Researcher: Which surface of the target, an oxidoreductase-like domain-containing protein from Gammaproteobacteria, does this nanobody cover?

The target sequence is: MSEKVKAQKPDRKTAMRNIIELVKADFPFDAPEAQICGDTCVGCPRKLIELVESELLYWESYIERGETPNFSEIDKFAKLCKNVRRGLVRNGILEPLPR

The starting binder is: EVQLLESGGGLVQPGGSLRLSCAASGFTFSSYRMSWVRQAPGKGPEWVSGIFKTEWATYYADSVKGRFTISRDNSKNTLYLQMNSLRAEDTAVYYCAKHADSDDTDEFDYRGQGTLVTVSS

Predicted starting complex, target first:
Amino acid sequence: MSEKVKAQKPDRKTAMRNIIELVKADFPFDAPEAQICGDTCVGCPRKLIELVESELLYWESYIERGETPNFSEIDKFAKLCKNVRRGLVRNGILEPLPR
Amino acid sequence: EVQLLESGGGLVQPGGSLRLSCAASGFTFSSYRMSWVRQAPGKGPEWVSGIFKTEWATYYADSVKGRFTISRDNSKNTLYLQMNSLRAEDTAVYYCAKHADSDDTDEFDYRGQGTLVTVSS
């Protein structure tokens, strides 16, 4: 493809912001511990939620300072969130996403 | 050799729906971000939607947000675009595009031959 693709493509900051907003809407960051981990937990759901929250806050701050994540960093964050979400589904904390 | 083969285009009335597919081969599909790009008659190319290596991370041009859904099936090496609520201005040749996957640039290194979508009453 020899022609440059023009305008309307969101930049890397916007791509990361979109992921952050999806995660904030979906993940139970404010849920009480009793809702997160009962007697039958598999893995460590609370620590996984805390990890995602810590990464989310880091990247949110990074963008607010005017810095721009590279595409590899965006992909890694998206992968982390997907993997943690799978663990939350296994523990009955979240429902599976539609196929 | 990288190949991208688009299909699913056709003639549809306004408000209708189409689903485009792009069969990919010649590279490790799951290792690359992918996009749909369209080109209306007499106009330059317009980026429509992109999807990251992790299929959960998607993004859209404002003109299609809420109407189009990009997806991928890495096990089938296939990229999809579900187009709903089609409008006359969506008429274009739609291309599947592979990103060069540089951390600093959002350039495409390959595209297919395209599939024509015509939205007309």

Modeller: It covers a helical face and the extended N-terminal stretch beside it. The target offers hydrophobic side chains such as Val5, Pro10, Ile19 and Phe71, bordered by charged ones such as Lys9, Asp75 and Lys82. All structures and outcomes here come from computation, not measurement. Numbering runs sequentially along each chain, without an antibody scheme.

Researcher: Take the starting binder as the current lead. In its CDR2 loop, Lys53 makes a backbone hydrogen bond to target Asp75, and Thr54 rests against target Ala78 and Lys82. What do Lys53→Gly and Thr54→Asn do?

Modeller: That variant is disfavored by the calculation. No reliable binding arrangement emerges, so its contacts are unknown. Glycine may make the loop too flexible, though either substitution could be responsible.

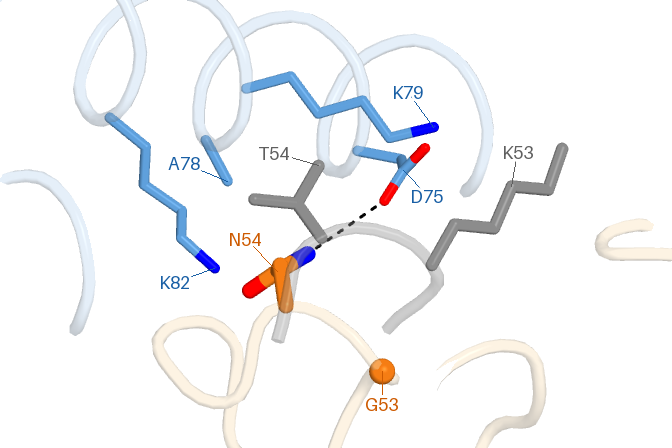
Lys53→Gly and Thr54→Asn near target Asp75, Ala78 and Lys82, with old side chains gray, new ones orange and target residues blue. The close-ups each come from a single predicted structure, whose polar contacts are dashed; the description keeps to bonds found in a majority of the models.

Researcher: What about Arg33→Gly, Ala57→Phe and Asp104→Gly? Arg33 lies against target Phe71, Ala57 meets target Ile19, and Asp104 grazes target Arg12.

Modeller: The calculation strongly disfavors them, and cannot place the binder with confidence. Removing arginine probably uncovers the target's ring, while phenylalanine may be too large for alanine's space.

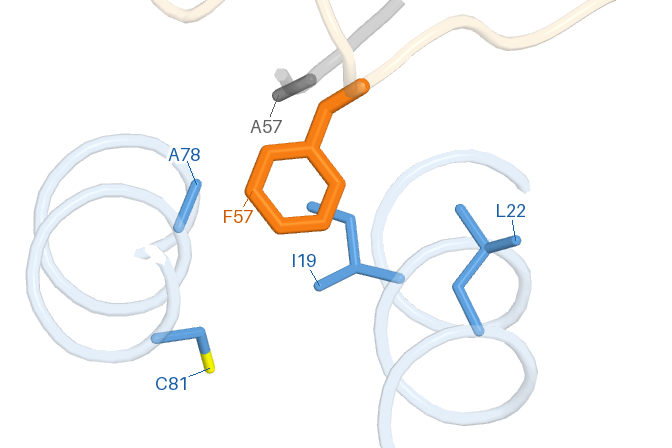
Ala57→Phe with target Ile19, Leu22, Ala78 and Cys81.

Researcher: Binder Trp56 contacts target Val23, Phe27 and Cys81. Suppose Trp56→Phe comes with Lys53→Gly and Thr54→Ser, beside target Asp75 and Ala78.

Modeller: This combination is disfavored, and its geometry is uncertain. All three side chains shrink, which plausibly leaves CDR2 less surface to press against the helices.

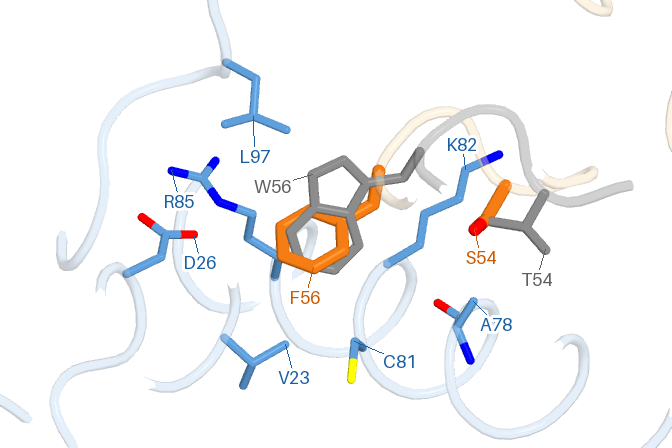
Trp56→Phe and Thr54→Ser with target Val23, Ala78, Cys81 and Lys82.

Researcher: How do Tyr59→Phe and Asp103→Trp fare? Tyr59 sits on target Pro10. Asp103, in CDR3, touches target Asn70 and hydrogen-bonds with target Arg12 and Ser72.

Modeller: They are disfavored by the calculation, with no dependable model of the complex. Tryptophan cannot accept a hydrogen bond from the target backbone as aspartate does, and the missing tyrosine hydroxyl may also matter.

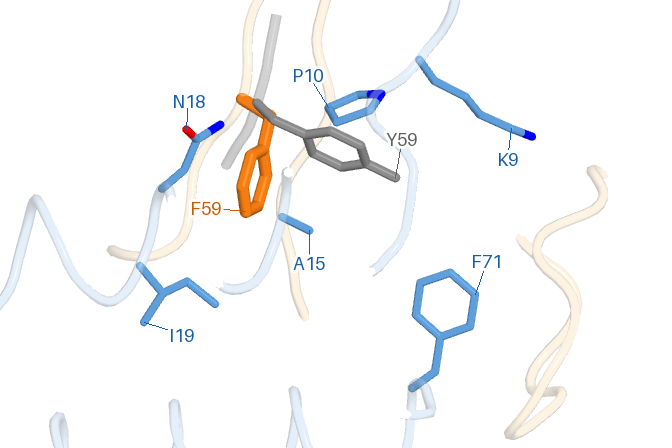
Tyr59→Phe with target Pro10, Ala15 and Phe71.

Researcher: And Thr54→Arg with Phe108→Thr? The threonine adjoins target Ala78 and Lys82, and the phenylalanine covers target Val5.

Modeller: The pair is heavily disfavored. With no trustworthy placement, I can only infer that arginine repels the target's lysine, or that threonine gives the valine too little hydrophobic cover.

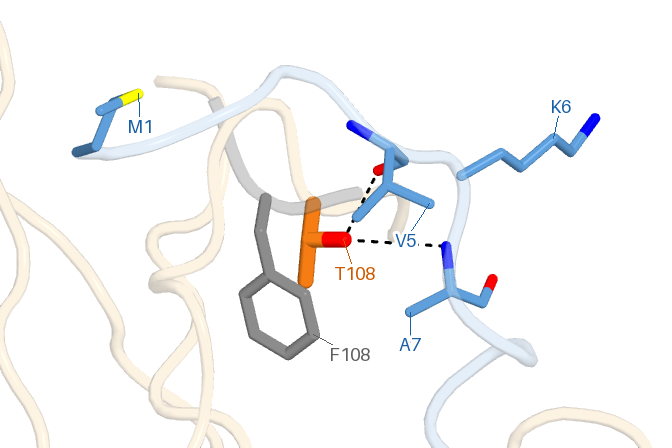
Phe108→Thr with target Met1, Val5, Lys6 and Ala7.

Researcher: Binder Glu55 forms a salt bridge with target Lys82, while Asp104 and Thr105 only brush target Arg12 and Phe71, respectively. What happens with Glu55→Asp, Asp104→Tyr and Thr105→Ser?

Modeller: The calculation is essentially indifferent, so the starting binder remains the current lead. Asp55 keeps the bridge, Tyr104 reaches target Asn70, and Ser105 still skims the ring. Binder Lys53 trades its backbone hydrogen bond for a salt bridge with target Asp75. The conservative substitutions appear to preserve the existing chemistry.

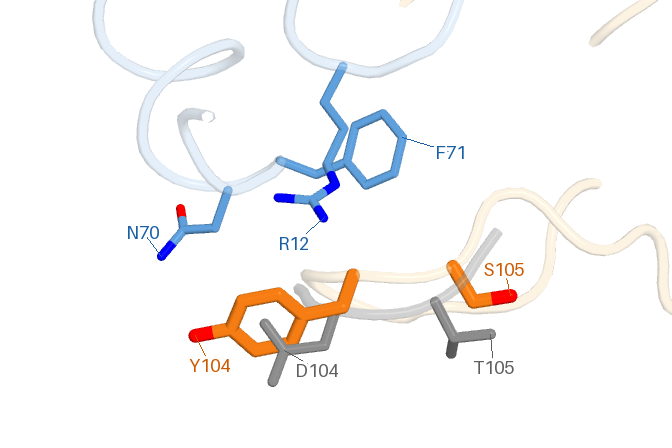
Asp104→Tyr and Thr105→Ser with target Arg12, Asn70 and Phe71.

Researcher: Consider Lys53→Leu, Thr54→Pro and Glu55→Tyr, across the stretch facing target Asp75, Ala78 and Lys82.

Modeller: That variant is disfavored by a wide margin and has no well-defined bound position. It removes charges that complement the helix, and proline may distort the loop.

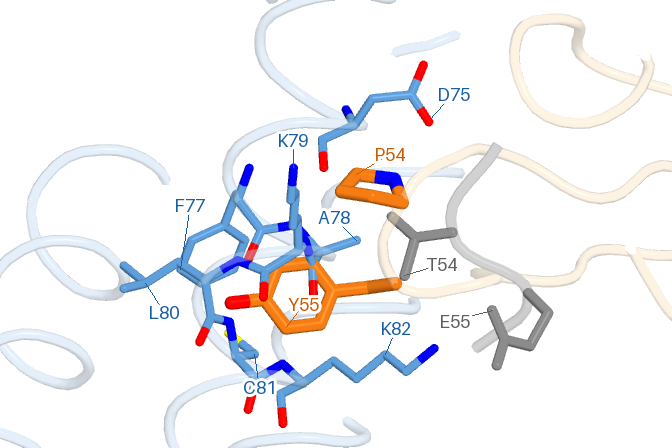
Glu55→Tyr and Thr54→Pro, with the variant laid onto the earlier design's pose, near target Asp75, Ala78 and Lys82.

Researcher: What of Phe52→Gly, His99→Asp and Asp104→Tyr? Phe52 nestles among target Ala15, Phe71, Ile74 and Asp75. His99 has no consistent partner, and Asp104 just reaches target Arg12.

Modeller: This variant is strongly favored by the calculation and becomes the current lead. Gly52 hardly meets target Asp75, Asp99 makes no lasting contact, and Tyr104 grazes target Phe71. The binder shifts, however: its Trp56 gains target Ile19 and Arg85 while leaving Val23, and its Pro45 gains target Val5. Removing the ring may let the surrounding residues settle more comfortably, but no substitution is isolated, so the credit belongs to the set.

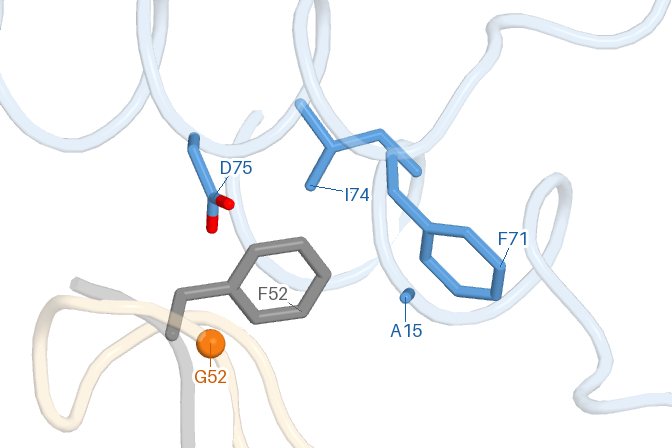
Phe52→Gly with target Ala15, Phe71, Ile74 and Asp75.

Researcher: In this lead, Tyr59 contacts target Pro10, Arg12, Ala15 and Phe71, and Thr105 also meets that proline. How about Tyr59→Phe with Thr105→Trp?

Modeller: The calculation disfavors them. Phe59 keeps those neighbors and adds target Asp11, while Trp105 spans target Pro10 and Phe71. The contacts do not explain the decline.

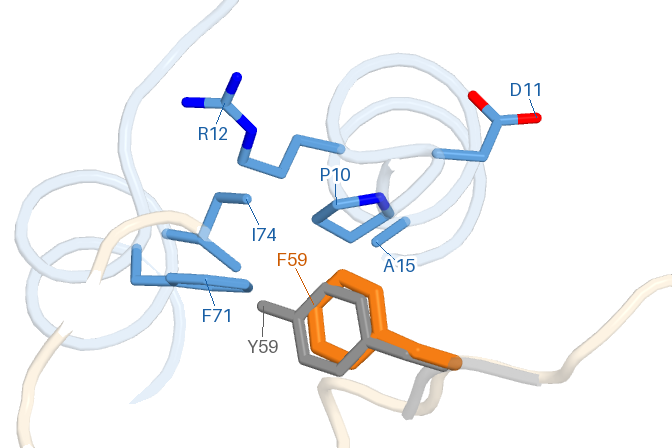
Tyr59→Phe with target Pro10, Asp11, Arg12, Ala15 and Phe71.

Researcher: What follows from Glu55→Gln and Thr58→Met? Glu55 pairs with target Lys82, and Thr58 lightly touches target Ala15.

Modeller: They are disfavored relative to the current lead. Neutral Gln55 loses the salt bridge, Met58 remains peripheral, and binder Asp109 loses a backbone hydrogen bond with target Met1. Those losses need not be the cause, since methionine might instead unsettle the binder's own strand.

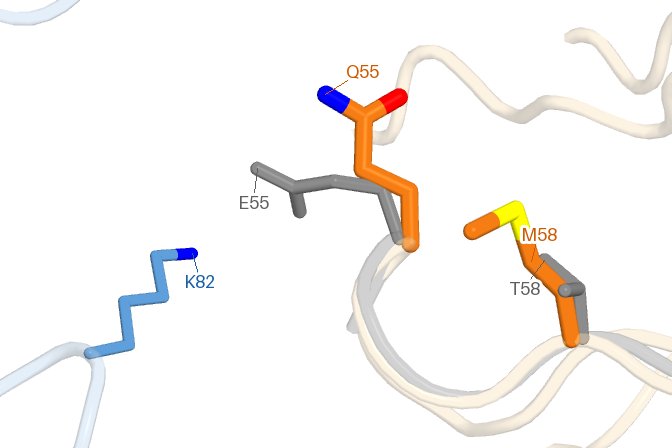
Glu55→Gln and Thr58→Met with target Lys82.

Researcher: Thr54 leans on target Lys82, and Tyr104 skims target Phe71. What do Thr54→Asp and Tyr104→Arg give?

Modeller: A variant disfavored by the calculation. Asp54 does form a salt bridge with that lysine, but Arg104 finds no stable partner, binder Trp56 leaves target Ile19, and backbone hydrogen bonds along the target's N-terminal stretch rearrange. The new charge pair may not repay those disturbances.

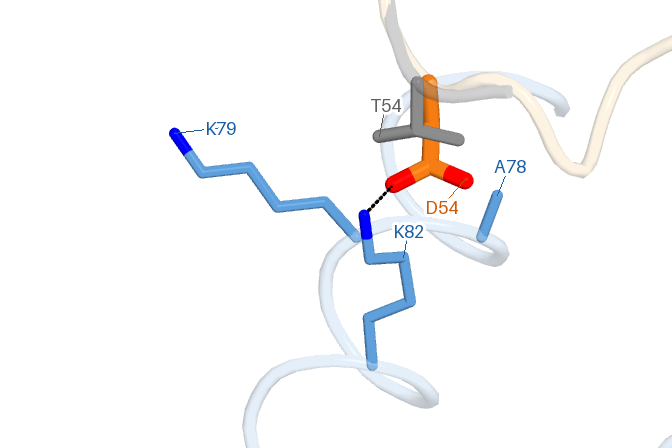
Thr54→Asp with target Ala78, Lys79 and Lys82.

Researcher: Take Thr54→Gln with Tyr59→Gln, replacing that same threonine and the ring among target Pro10, Arg12, Ala15 and Phe71.

Modeller: These are sharply disfavored. The binder moves, with Gln54 against target Ala78 and Lys79, and Gln59 against target Pro10 and Asn18. Binder Lys53 loses its hydrogen bond to target Asp75. Flexible, polar glutamine probably cannot replace the broad aromatic face, although both substitutions may contribute.

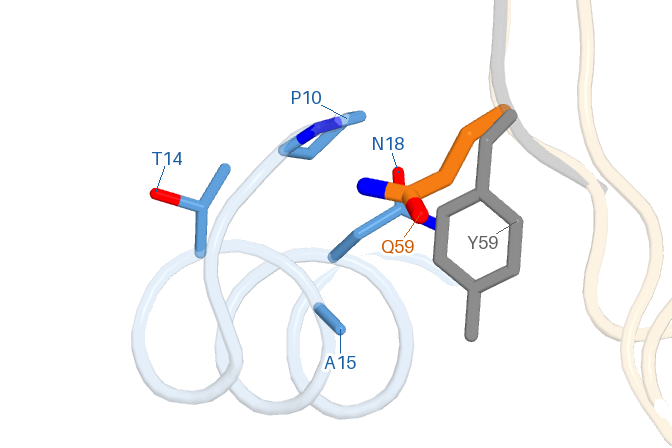
Tyr59→Gln, with the old binder laid onto the new pose, near target Pro10, Ala15 and Asn18.

Researcher: And Glu55→Gly with Asp109→Asn? The originals supply the bridge to target Lys82 and the backbone bond to target Met1.

Modeller: The pair is neither favored nor disfavored, and the current lead stays. Both interactions disappear, while binder Thr54 and Trp56 pick up target Ala78. This suggests that neither interaction is indispensable.

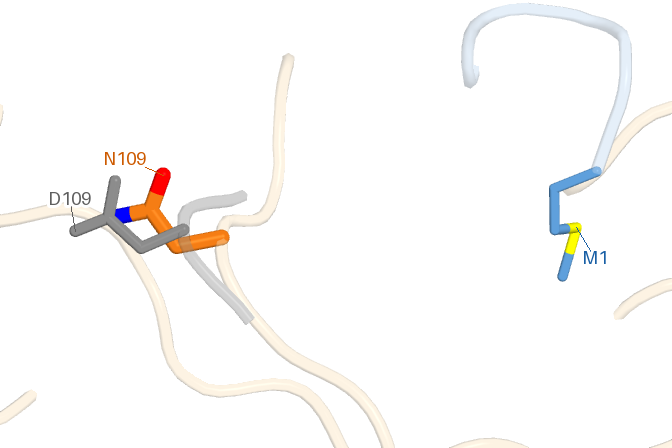
Asp109→Asn with target Met1.

Researcher: How does the calculation treat Gly52→Leu, Thr105→Ser and Glu107→Asp? Gly52 grazes target Asp75, Thr105 rests on target Pro10, and Glu107 brushes target Ser2 and Glu3.

Modeller: It strongly disfavors them. Leu52 meets target Ile19 and Ile74, Ser105 makes a backbone hydrogen bond to target Lys9, and Asp107 touches target Lys6. The binder shifts, bringing its Arg33 near the like charge of target Lys9 and pulling its Pro45 off target Val5. Renewed bulk at position 52 may prevent the fit that glycine allows.

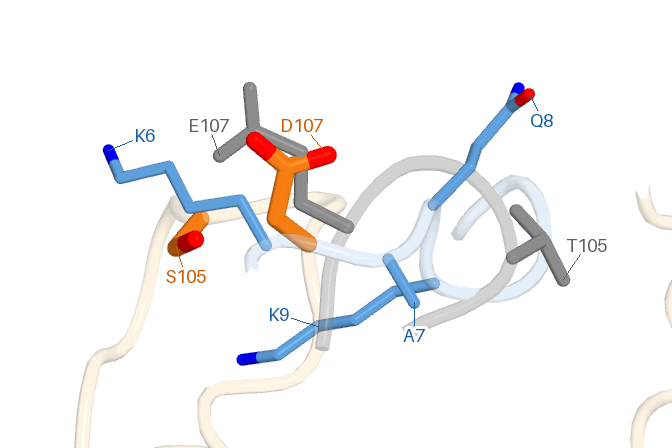
Thr105→Ser and Glu107→Asp, with the old binder laid onto the new pose, near target Lys6, Gln8 and Lys9.

Researcher: What about Ala100→Arg and Phe108→Pro? Ala100 has no persistent target contact, and Phe108 lies on target Val5.

Modeller: This variant is favored by the calculation and takes over as the current lead. Pro108 keeps the valine contact, and Arg100 has no regular partner on the target. Binder Asp62 gains a backbone hydrogen bond to target Gln8, while Thr105 and Asp109 release target Pro10 and Met1. Proline may stiffen CDR3 in a useful shape, but the contacts leave the cause open.

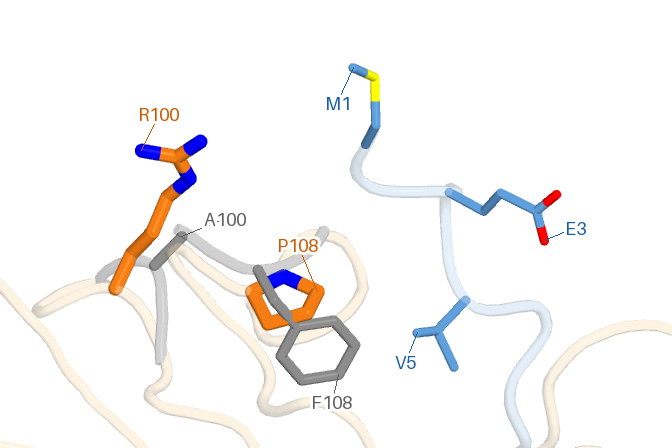
Phe108→Pro and Ala100→Arg with target Met1, Glu3 and Val5.

Researcher: Binder Trp56 now touches target Ile19, Leu22, Cys81, Lys82 and Arg85. Asp103 meets target Asn70, and Tyr104 meets target Lys9. What comes of Trp56→Tyr, Asp103→Gly and Tyr104→Gln?

Modeller: Together they are disfavored. Tyr56 gains target Ala78 but loses Leu22 and Arg85, Gly103 scarcely reaches target Phe71, and Gln104 disengages. Binder Asp73 also loses its salt bridge with target Arg99. The smaller ring may span the helices less well, though the thinner CDR3 contact could matter as much.

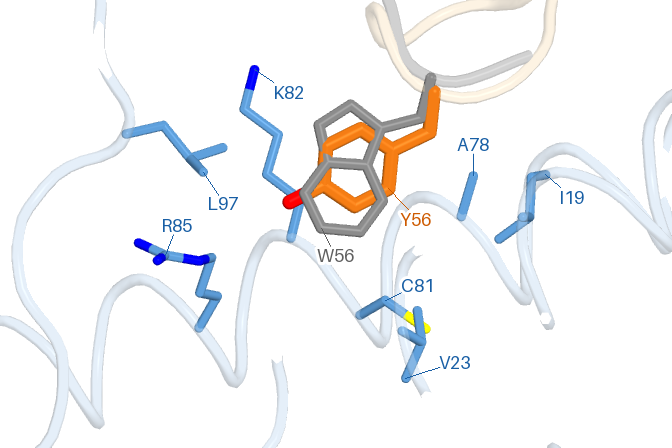
Trp56→Tyr with target Ile19, Ala78, Cys81, Lys82 and Arg85.

Researcher: Which design comes out best overall?

Modeller: The one carrying Phe52→Gly, His99→Asp, Ala100→Arg, Asp104→Tyr and Phe108→Pro. It is strongly favored over the start, and its interface is predicted with confidence.

Its sequence is: EVQLLESGGGLVQPGGSLRLSCAASGFTFSSYRMSWVRQAPGKGPEWVSGIGKTEWATYYADSVKGRFTISRDNSKNTLYLQMNSLRAEDTAVYYCAKDRDSDYTDEPDYRGQGTLVTVSS

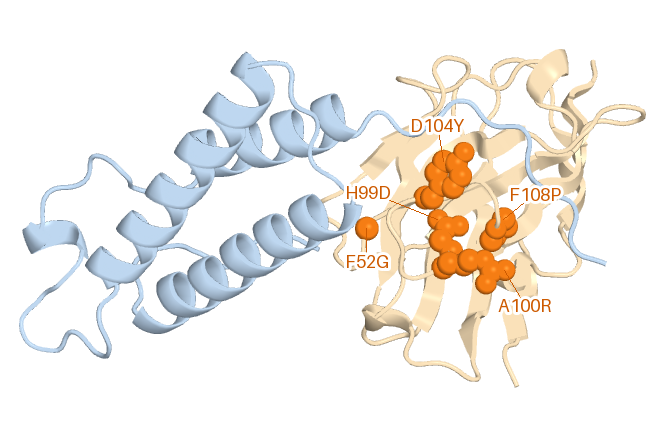
The whole final complex, with the target pale blue, the binder pale orange and side chains that differ from the start as orange spheres.

Researcher: So what does this target want from a binder?

Modeller: The predictions favor aromatic side chains against the helices: Trp56 across target Ile19, Leu22 and Cys81, and Tyr59 among target Pro10, Ala15 and Phe71, with glycine leaving room at binder position 52. Binder Val37, Pro45 and Pro108 give target Val5 hydrophobic cover, and binder Arg33 lies against target Phe71.

Around these sit polar residues: Lys53 at target Asp75, a compact Thr54 at target Lys79, Asp62 at target Gln8, Asp73 at target Arg99 and Asp103 at target Asn70. The bridge from Glu55 to target Lys82 appears optional.

The predictions argue against bulk at binder position 52, smaller side chains at 56 or 59, and replacing Lys53, Thr54 or Asp103. Because the substitutions come in groups, each preference is an inference. An added contact or salt bridge does not by itself promise better predicted binding, which seems to depend more on how the whole binder sits.